Student: The target is a DUF6916 family protein from Sphingomonas, possibly a single domain of it: MSVAGLVREDFAVHVGSVFTLLGEEGTTMPLTLVEAEPARGGGFAGRAPFALLFRSTVQQVVPQGLYQLEHPVMGLLDIGFVPVARTAAGVEYEAVFN

The starting minibinder is: STISLEELMKLTVELYLKHKGSIKKAYDELPEVTKNIDLSGLKPPTEEEMVAVFKEYGLSPKQQEDAAYVINTFLNIEEKKNRQQNQ

Predicted starting complex, target first:
Amino acid sequence: MSVAGLVREDFAVHVGSVFTLLGEEGTTMPLTLVEAEPARGGGFAGRAPFALLFRSTVQQVVPQGLYQLEHPVMGLLDIGFVPVARTAAGVEYEAVFN
Amino acid sequence: STISLEELMKLTVELYLKHKGSIKKAYDELPEVTKNIDLSGLKPPTEEEMVAVFKEYGLSPKQQEDAAYVINTFLNIEEKKNRQQNQ
């Protein structure tokens, strides 16, 4: 499913759930969706901009890029994100939708 | 060498169509084809600028949403790389 037409509310109902990052050679990393908040910006085609915050307990930082995430309800999504914080508890990533 | 914003958007649309509507494949090829191009002067496009390019290619509304997502995601991620590298 393409993420380009999704709105903040599509993700907001899944805050607290796990999106699985699908890496190379069958590797995976769980990302918990912790926030889905409005953002500033112009949007496109009437969609209001928003940002998602994901949190992982894995200490190795995934570099910024566009990745395949799998969710049991939303299916397979191509989401671009950037690491924005690293703590002893793990790493946080932000995905911006304009 | 450099690229105009219009040229980058056209390149993105062409990659999207080449990959038969795959956002992931279009995005993955962008860094490779732009690796020798200085992107630091580009500003995010307005919706009007994007639609003008999309109209030239006859994109459907869904294709326009997909292409806009790839363009904006690529430029956002490239902007963050430039800040982190600190010139």
């Amino acid at each position: 499913m393409s993420v380009a037409g999704l709105v903040r509310e599509d993700f907001a109902v899944h805050v607290g759930s796990v999106f699985t990052l699908l890496g190379e050679e069958g590797t995976t990393m769980p990302l918990t969706l912790v926030e889905a908040e409005p953002a500033r910006g112009g949007g496109f085609a009437g969609r209001a901009p928003f940002a998602l915050l994901f949190r992982s307990t894995v200490q190795q930082v995934v570099p910024q890029g566009l990745y395949q995430l799998e969710h049991p309800v939303m299916g397979l999504l191509d989401i671009g994100f950037v690491p924005v914080a690293r703590t002893a508890a793990g790493v946080e990533y932000e995905a911006v939708f304009n | 060498s450099t690229i105009s914003l219009e040229e980058l958007m056209k390149l993105t649309v062409e990659l999207y169509l080449k990959h038969k509507g795959s956002i992931k494949k279009a995005y993955d090829e962008l860094p490779e084809v732009t690796k020798n191009i200085d992107l630091s002067g580009l500003k995010p496009p307005t919706e009007e600028e994007m639609v003008a390019v999309f109209k030239e290619y006859g994109l459907s509304p869904k294709q326009q949403e997909d292409a806009a997502y790839v363009i904006n995601t690529f430029l956002n991620i490239e902007e963050k790389k430039n800040r982190q590298q600190n010139q």

Tutor: The structures and binding changes we discuss all come from a model's predictions, not from measurements.

Student: The first trial swaps the binder's I to Y at position 23 and Y to L at position 69. What happens?

Tutor: I23, in helix 2, only grazes target S2, L66 and D78. Y69, in helix 4, lies against target V3, A4 and F97 and hydrogen-bonds to the backbone of G80. The pair comes out far behind in the prediction, with no reliable binding pose. Leucine lacks tyrosine's ring and hydroxyl, a plausible cause, though the other swap may contribute.

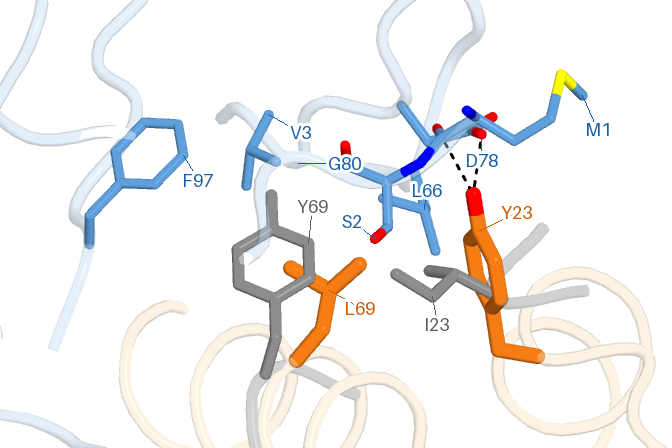
Y69L and I23Y near target S2, V3, L66, D78, G80 and F97, with old side chains gray, new ones orange and target residues blue. These views use one predicted model apiece and draw its polar contacts as dashes; the discussion ignores those that don't recur across predictions.

Student: What about Y to L at position 69 with E to L at position 47?

Tutor: E47, in helix 3, touches target F44 and hydrogen-bonds to the backbone of A45. Binding is predicted to suffer badly, and the pose is again uncertain. Neither leucine side chain can hydrogen-bond, and the shared swap casts suspicion on position 69.

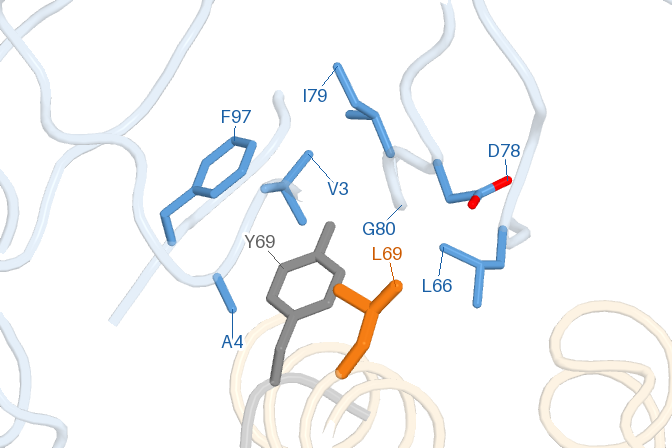
Y69L among target V3, A4, G80 and F97.

Student: And Y to S at position 69, with Y to L at position 27?

Tutor: Y27, in helix 2, rests on target L66. This variant also falls far behind, with no dependable pose. Serine has a hydroxyl but little reach or bulk. These results suggest that Y69 anchors the binder, although it never changes alone.

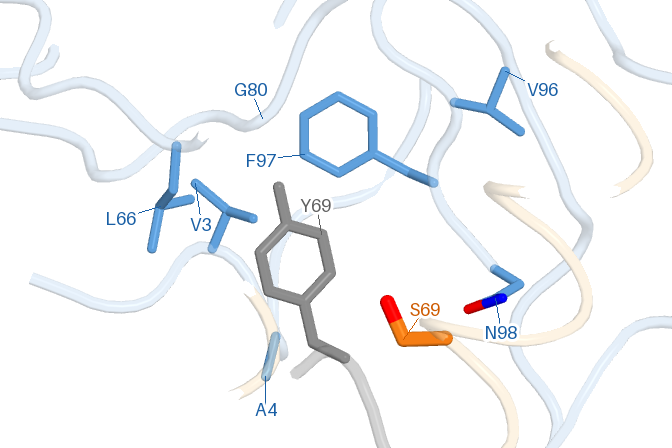
Y69S near target V3, A4, G80 and F97.

Student: Suppose we swap N to T at position 72 and K to P at position 81.

Tutor: Both are in helix 4, where N72 touches target N98 and K81 touches target Q64. The change is predicted to impair binding. T72 keeps its contact, but P81 has no lasting partner and binder K80 leaves target V82, although binder E65 gains a hydrogen bond to target G5's backbone. Proline lacks the backbone hydrogen a helix needs, so it may disturb this stretch.

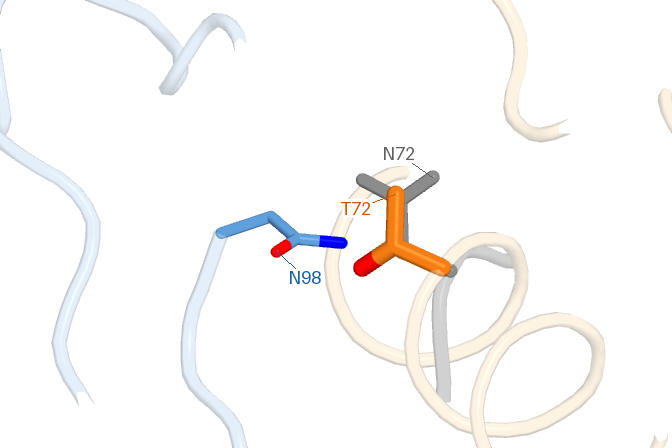
N72T beside target N98.

Student: What if N72's contact with target N98 is varied alone, by N to Q at position 72?

Tutor: The prediction is about level. The longer amide keeps that contact and hydrogen-bonds to the backbone of target G43, while binder I23 settles against target L66. Extra contacts evidently need not bring a gain, so the starting design remains the best so far.

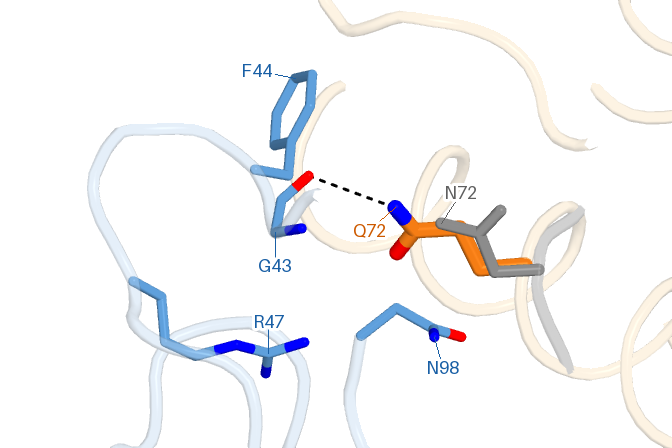
N72Q with target G43, F44, R47 and N98.

Student: How about D to E at position 66 and K to A at position 80?

Tutor: In helix 4, D66 hydrogen-bonds to target S2 and K80 leans on target V82. This pair comes out ahead and becomes the best design so far. Both contacts survive, binder I23 meets target L66, and binder E65 bonds to target G5's backbone. Glutamate's reach may suit S2, or alanine may fit nonpolar V82 better than lysine does, but the effects cannot be separated.

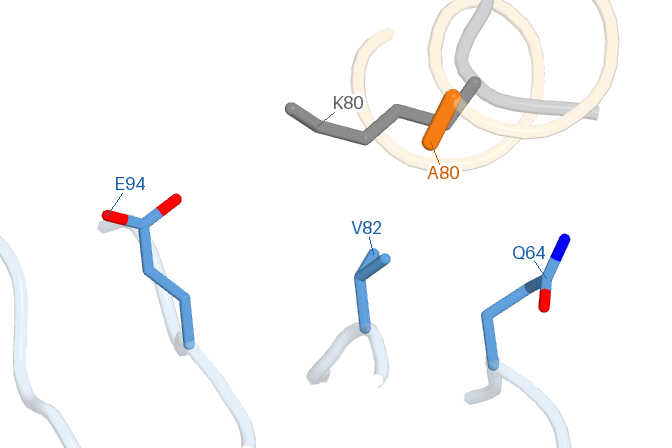
K80A near target Q64, V82 and E94.

Student: Building on that, what do E to R at position 47 and V to L at position 51 do?

Tutor: Both helix 3 residues touch target F44, and E47 also bonds to target A45's backbone. The swaps are predicted to impair binding. Both new side chains still touch F44, and R47 bonds to its backbone instead. However, binder E65 loses F44, and binder Q84 loses its hydrogen bond to target Q64. Larger side chains may shift how the ring is held.

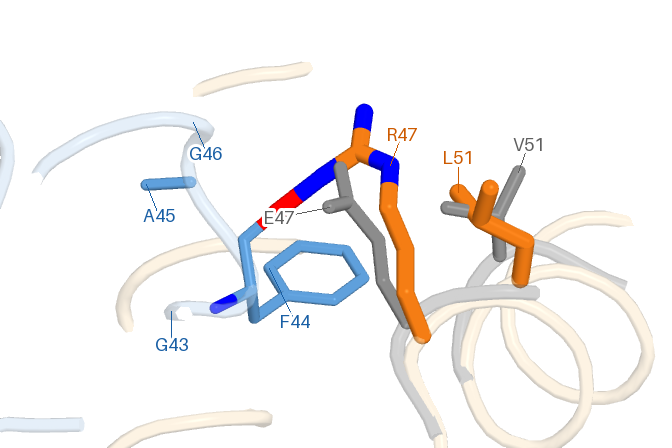
E47R and V51L around target G43, F44, A45 and G46.

Student: And I to T at position 23, with V to I at position 51?

Tutor: I23 now lies against target L66 and D78, and V51 against target F44. The variant comes out behind. I51 keeps F44, while T23 hydrogen-bonds to D78 but gives up L66, and a few contacts form elsewhere. Losing nonpolar cover on L66 may outweigh these gains, or position 51 may prefer the smaller valine.

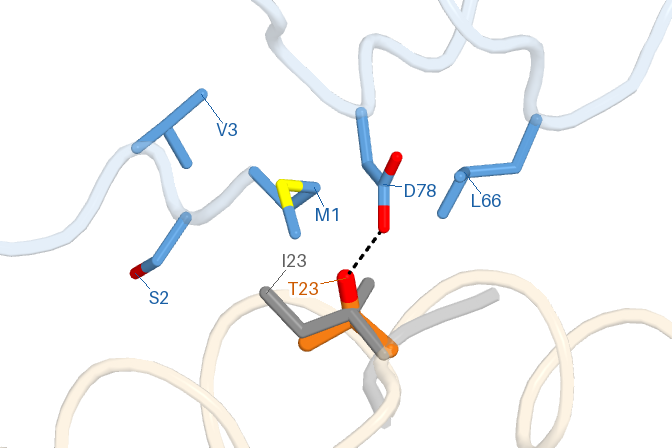
I23T near target S2, L66 and D78.

Student: Does Q to Y at position 85 matter?

Tutor: Q85, at the end of helix 4, has no consistent target contact. Predicted binding is essentially unchanged. Tyrosine finds no partner either, which probably explains it, even though binder I23 loses target D78 and binder Q84 loses target Q64. The swap is not kept.

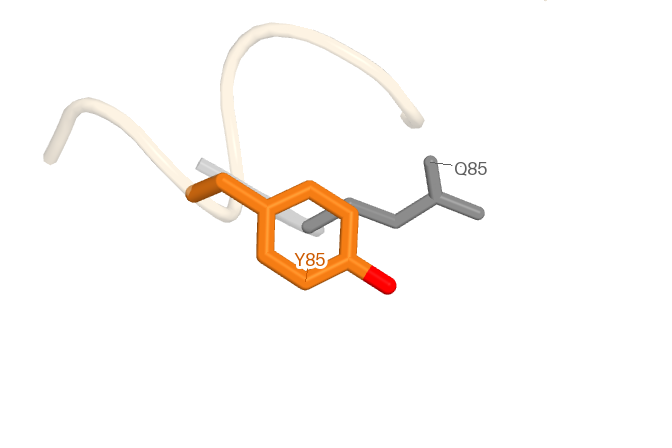
Q85Y, with the old binder laid onto the new pose and no target residue close enough to draw.

Student: What about K to E at position 24?

Tutor: K24, in helix 2, rests on target L66. This single swap is predicted to impair binding severely. E24 touches target Q68 and puts a negative charge near target D78. Binder I23 loses target L66 and D78, and binder Y27 loses target G65. Repulsion between the two acids probably unsettles the whole patch.

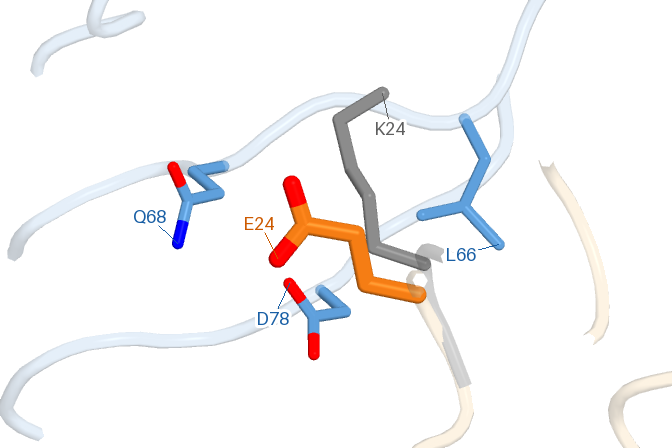
K24E with target L66, Q68 and D78.

Student: And Y to E at position 27, with I to E at position 77?

Tutor: Y27 covers target G65 and L66, while I77, in helix 4, covers target Q64 and G65. The pair comes out far behind, and the model finds no convincing pose. Burying charges against this uncharged surface is likely costly, though either swap could be responsible.

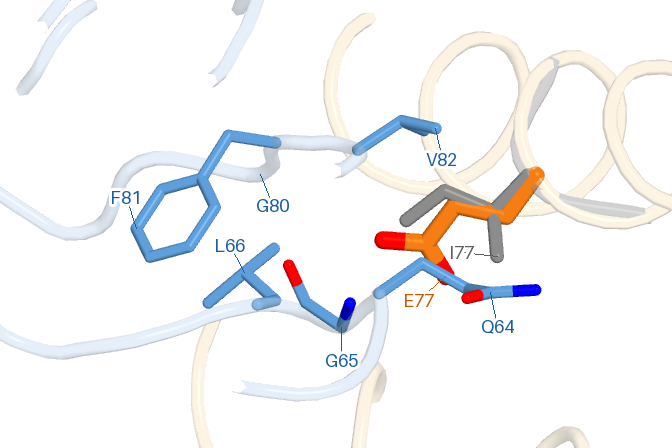
I77E near target Q64, G65, L66 and G80, with the variant laid onto the earlier design's pose.

Student: What does P to V at position 31 do?

Tutor: P31, in helix 2, makes no regular contact with the target. The swap is predicted to improve binding, giving a new best design so far. V31 makes none either, so contacts don't explain the gain. Perhaps removing proline changes how the helix supports the residues that do touch.

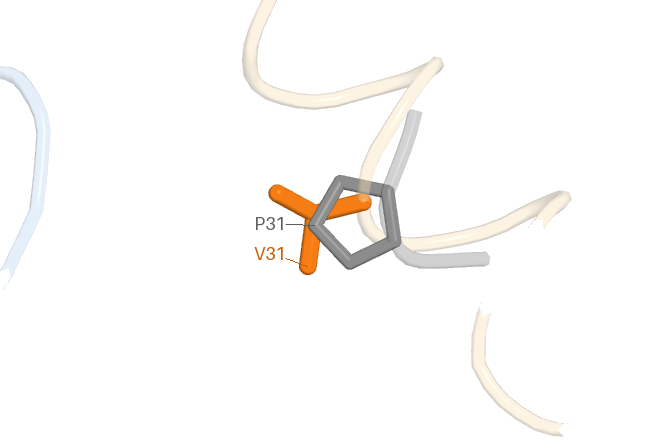
P31V, with no target residue close enough to draw.

Student: From there, how do P to L at position 44 and E to L at position 65 fare?

Tutor: Binder P44 sits in a loop without a steady partner. E65, in helix 4, touches target A4 and F44 and bonds to target G5's backbone. The variant comes out ahead and is now the best design so far. L44 just brushes target N98, and L65 keeps only F44. Binder Y69 adds a contact with target A4 and a bond to target D78's backbone, while binder I77 reaches target G80. Removing a charge beside F44 or freeing the loop may let helix 4 sit better.

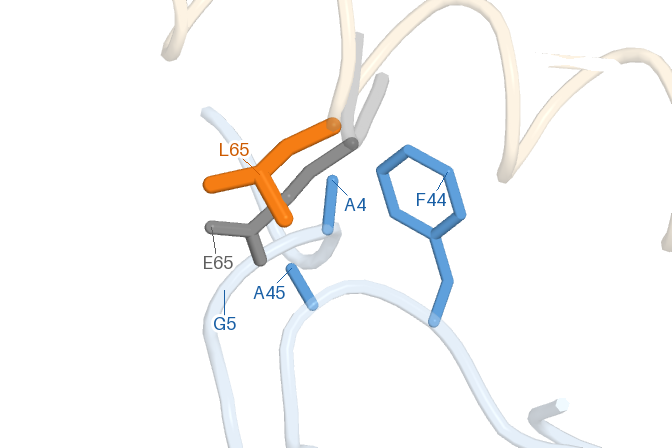
E65L near target A4, G5, F44 and A45.

Student: Y27 still rests on target L66. What about Y to L at position 27 alone?

Tutor: That is predicted to impair binding. L27 still touches L66, but binder I23 slips off it, binder K24 loses a hydrogen bond to its backbone, and binder I77 loses target G80. The broad ring seems to keep its neighbors in place.

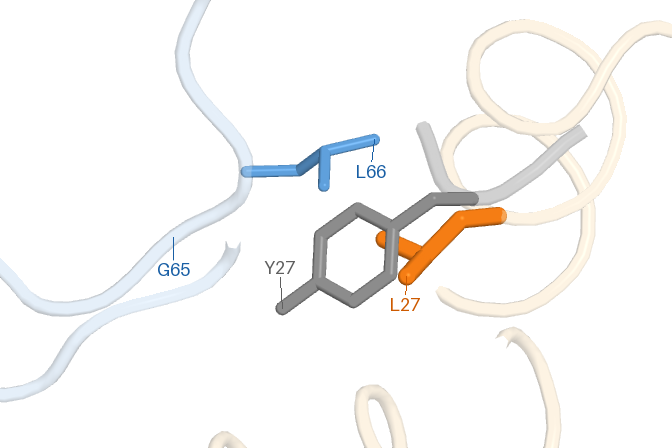
Y27L beside target G65 and L66.

Student: How about L to A at position 65 and K to S at position 81?

Tutor: L65 touches target F44, and K81 touches target Q64. The prediction hardly moves, and neither swap is kept. A65 only skims target A4 and F44, S81 hydrogen-bonds to Q64, and binder Y69 loses A4. Leucine's bulk therefore looks dispensable, unless the serine compensates.

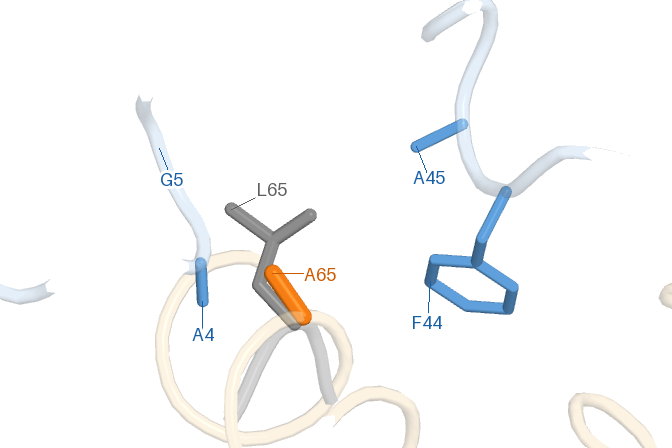
L65A near target A4, G5, F44 and A45.

Student: And F to L at position 54, with Q to A at position 64?

Tutor: Binder F54, in helix 3, and binder Q64, in helix 4, both press on target F44. The result is roughly a tie, so the best design so far stands. L54 keeps the contact, A64 nearly loses it and binder V51 lets go, while binder N76 gains a contact with target V96. Leucine apparently supplies enough nonpolar surface without a ring.

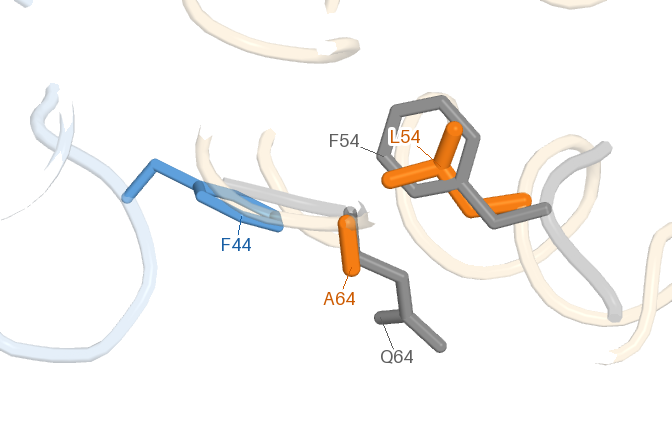
F54L and Q64A around target F44.

Student: What about F to V at position 54, with N to L at position 76?

Tutor: F54 touches target F44, and N76, in helix 4, hydrogen-bonds to target N98. This pair comes out behind. V54 no longer holds F44, nor does binder Q64, and L76 trades the hydrogen bond for contact with target V96. Valine may be too short, or the lost bond may matter.

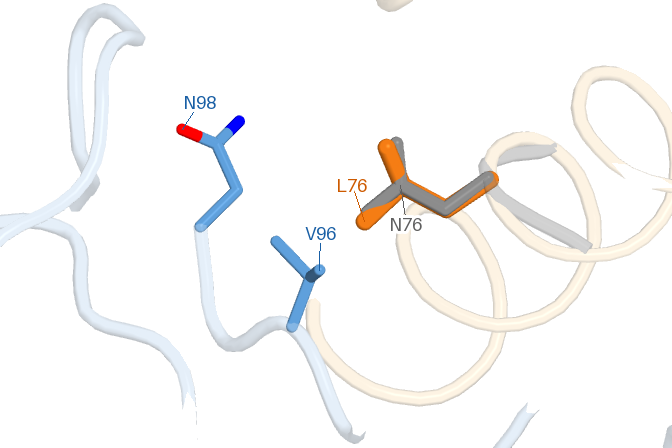
N76L near target V96 and N98.

Student: Which design is best overall, and what does this target want?

Tutor: It carries V31, L44, L65, E66 and A80, and comes out far ahead of the start, with a confidently predicted interface: STISLEELMKLTVELYLKHKGSIKKAYDELVEVTKNIDLSGLKLPTEEEMVAVFKEYGLSPKQQLEAAYVINTFLNIEEAKNRQQNQ

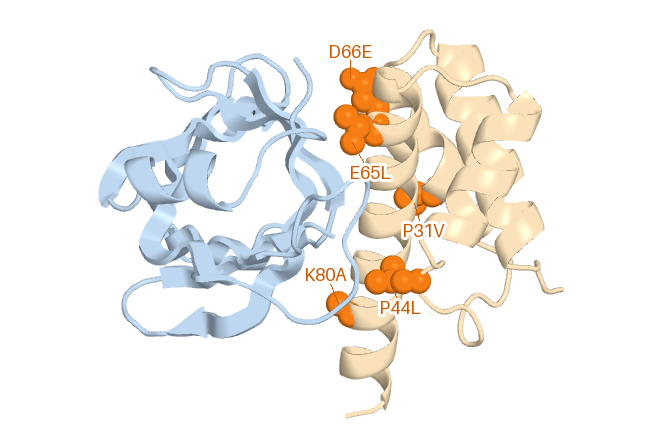
The final complex, with the target pale blue, the binder pale orange and side chains that differ from the start as orange spheres.

Tutor: The predictions favor tyrosine at binder position 69, with its ring against target V3, A4 and F97 and hydrogen bonds to the backbone of target D78 and G80. Along the target's G65 and L66 strand, they favor nonpolar I23 and I77, aromatic Y27 and lysine at 24.

Target F44 is best surrounded by binder E47, M50, V51, F54, Q64, A68 and an uncharged residue at 65. Leucine appears adequate at 54, while enlarging 51 brings no gain in the pairs tried. At the edges, the favored design sets E66 against target S2, N72 and N76 against target N98, and small A80 against target V82, and it drops the prolines at 31 and 44.

The clearest things to avoid are an acid at 24, near target D78, and shrinking Y27 to leucine. Paired swaps also warn against replacing Y69, putting acids at 27 and 77, and placing proline in helix 4.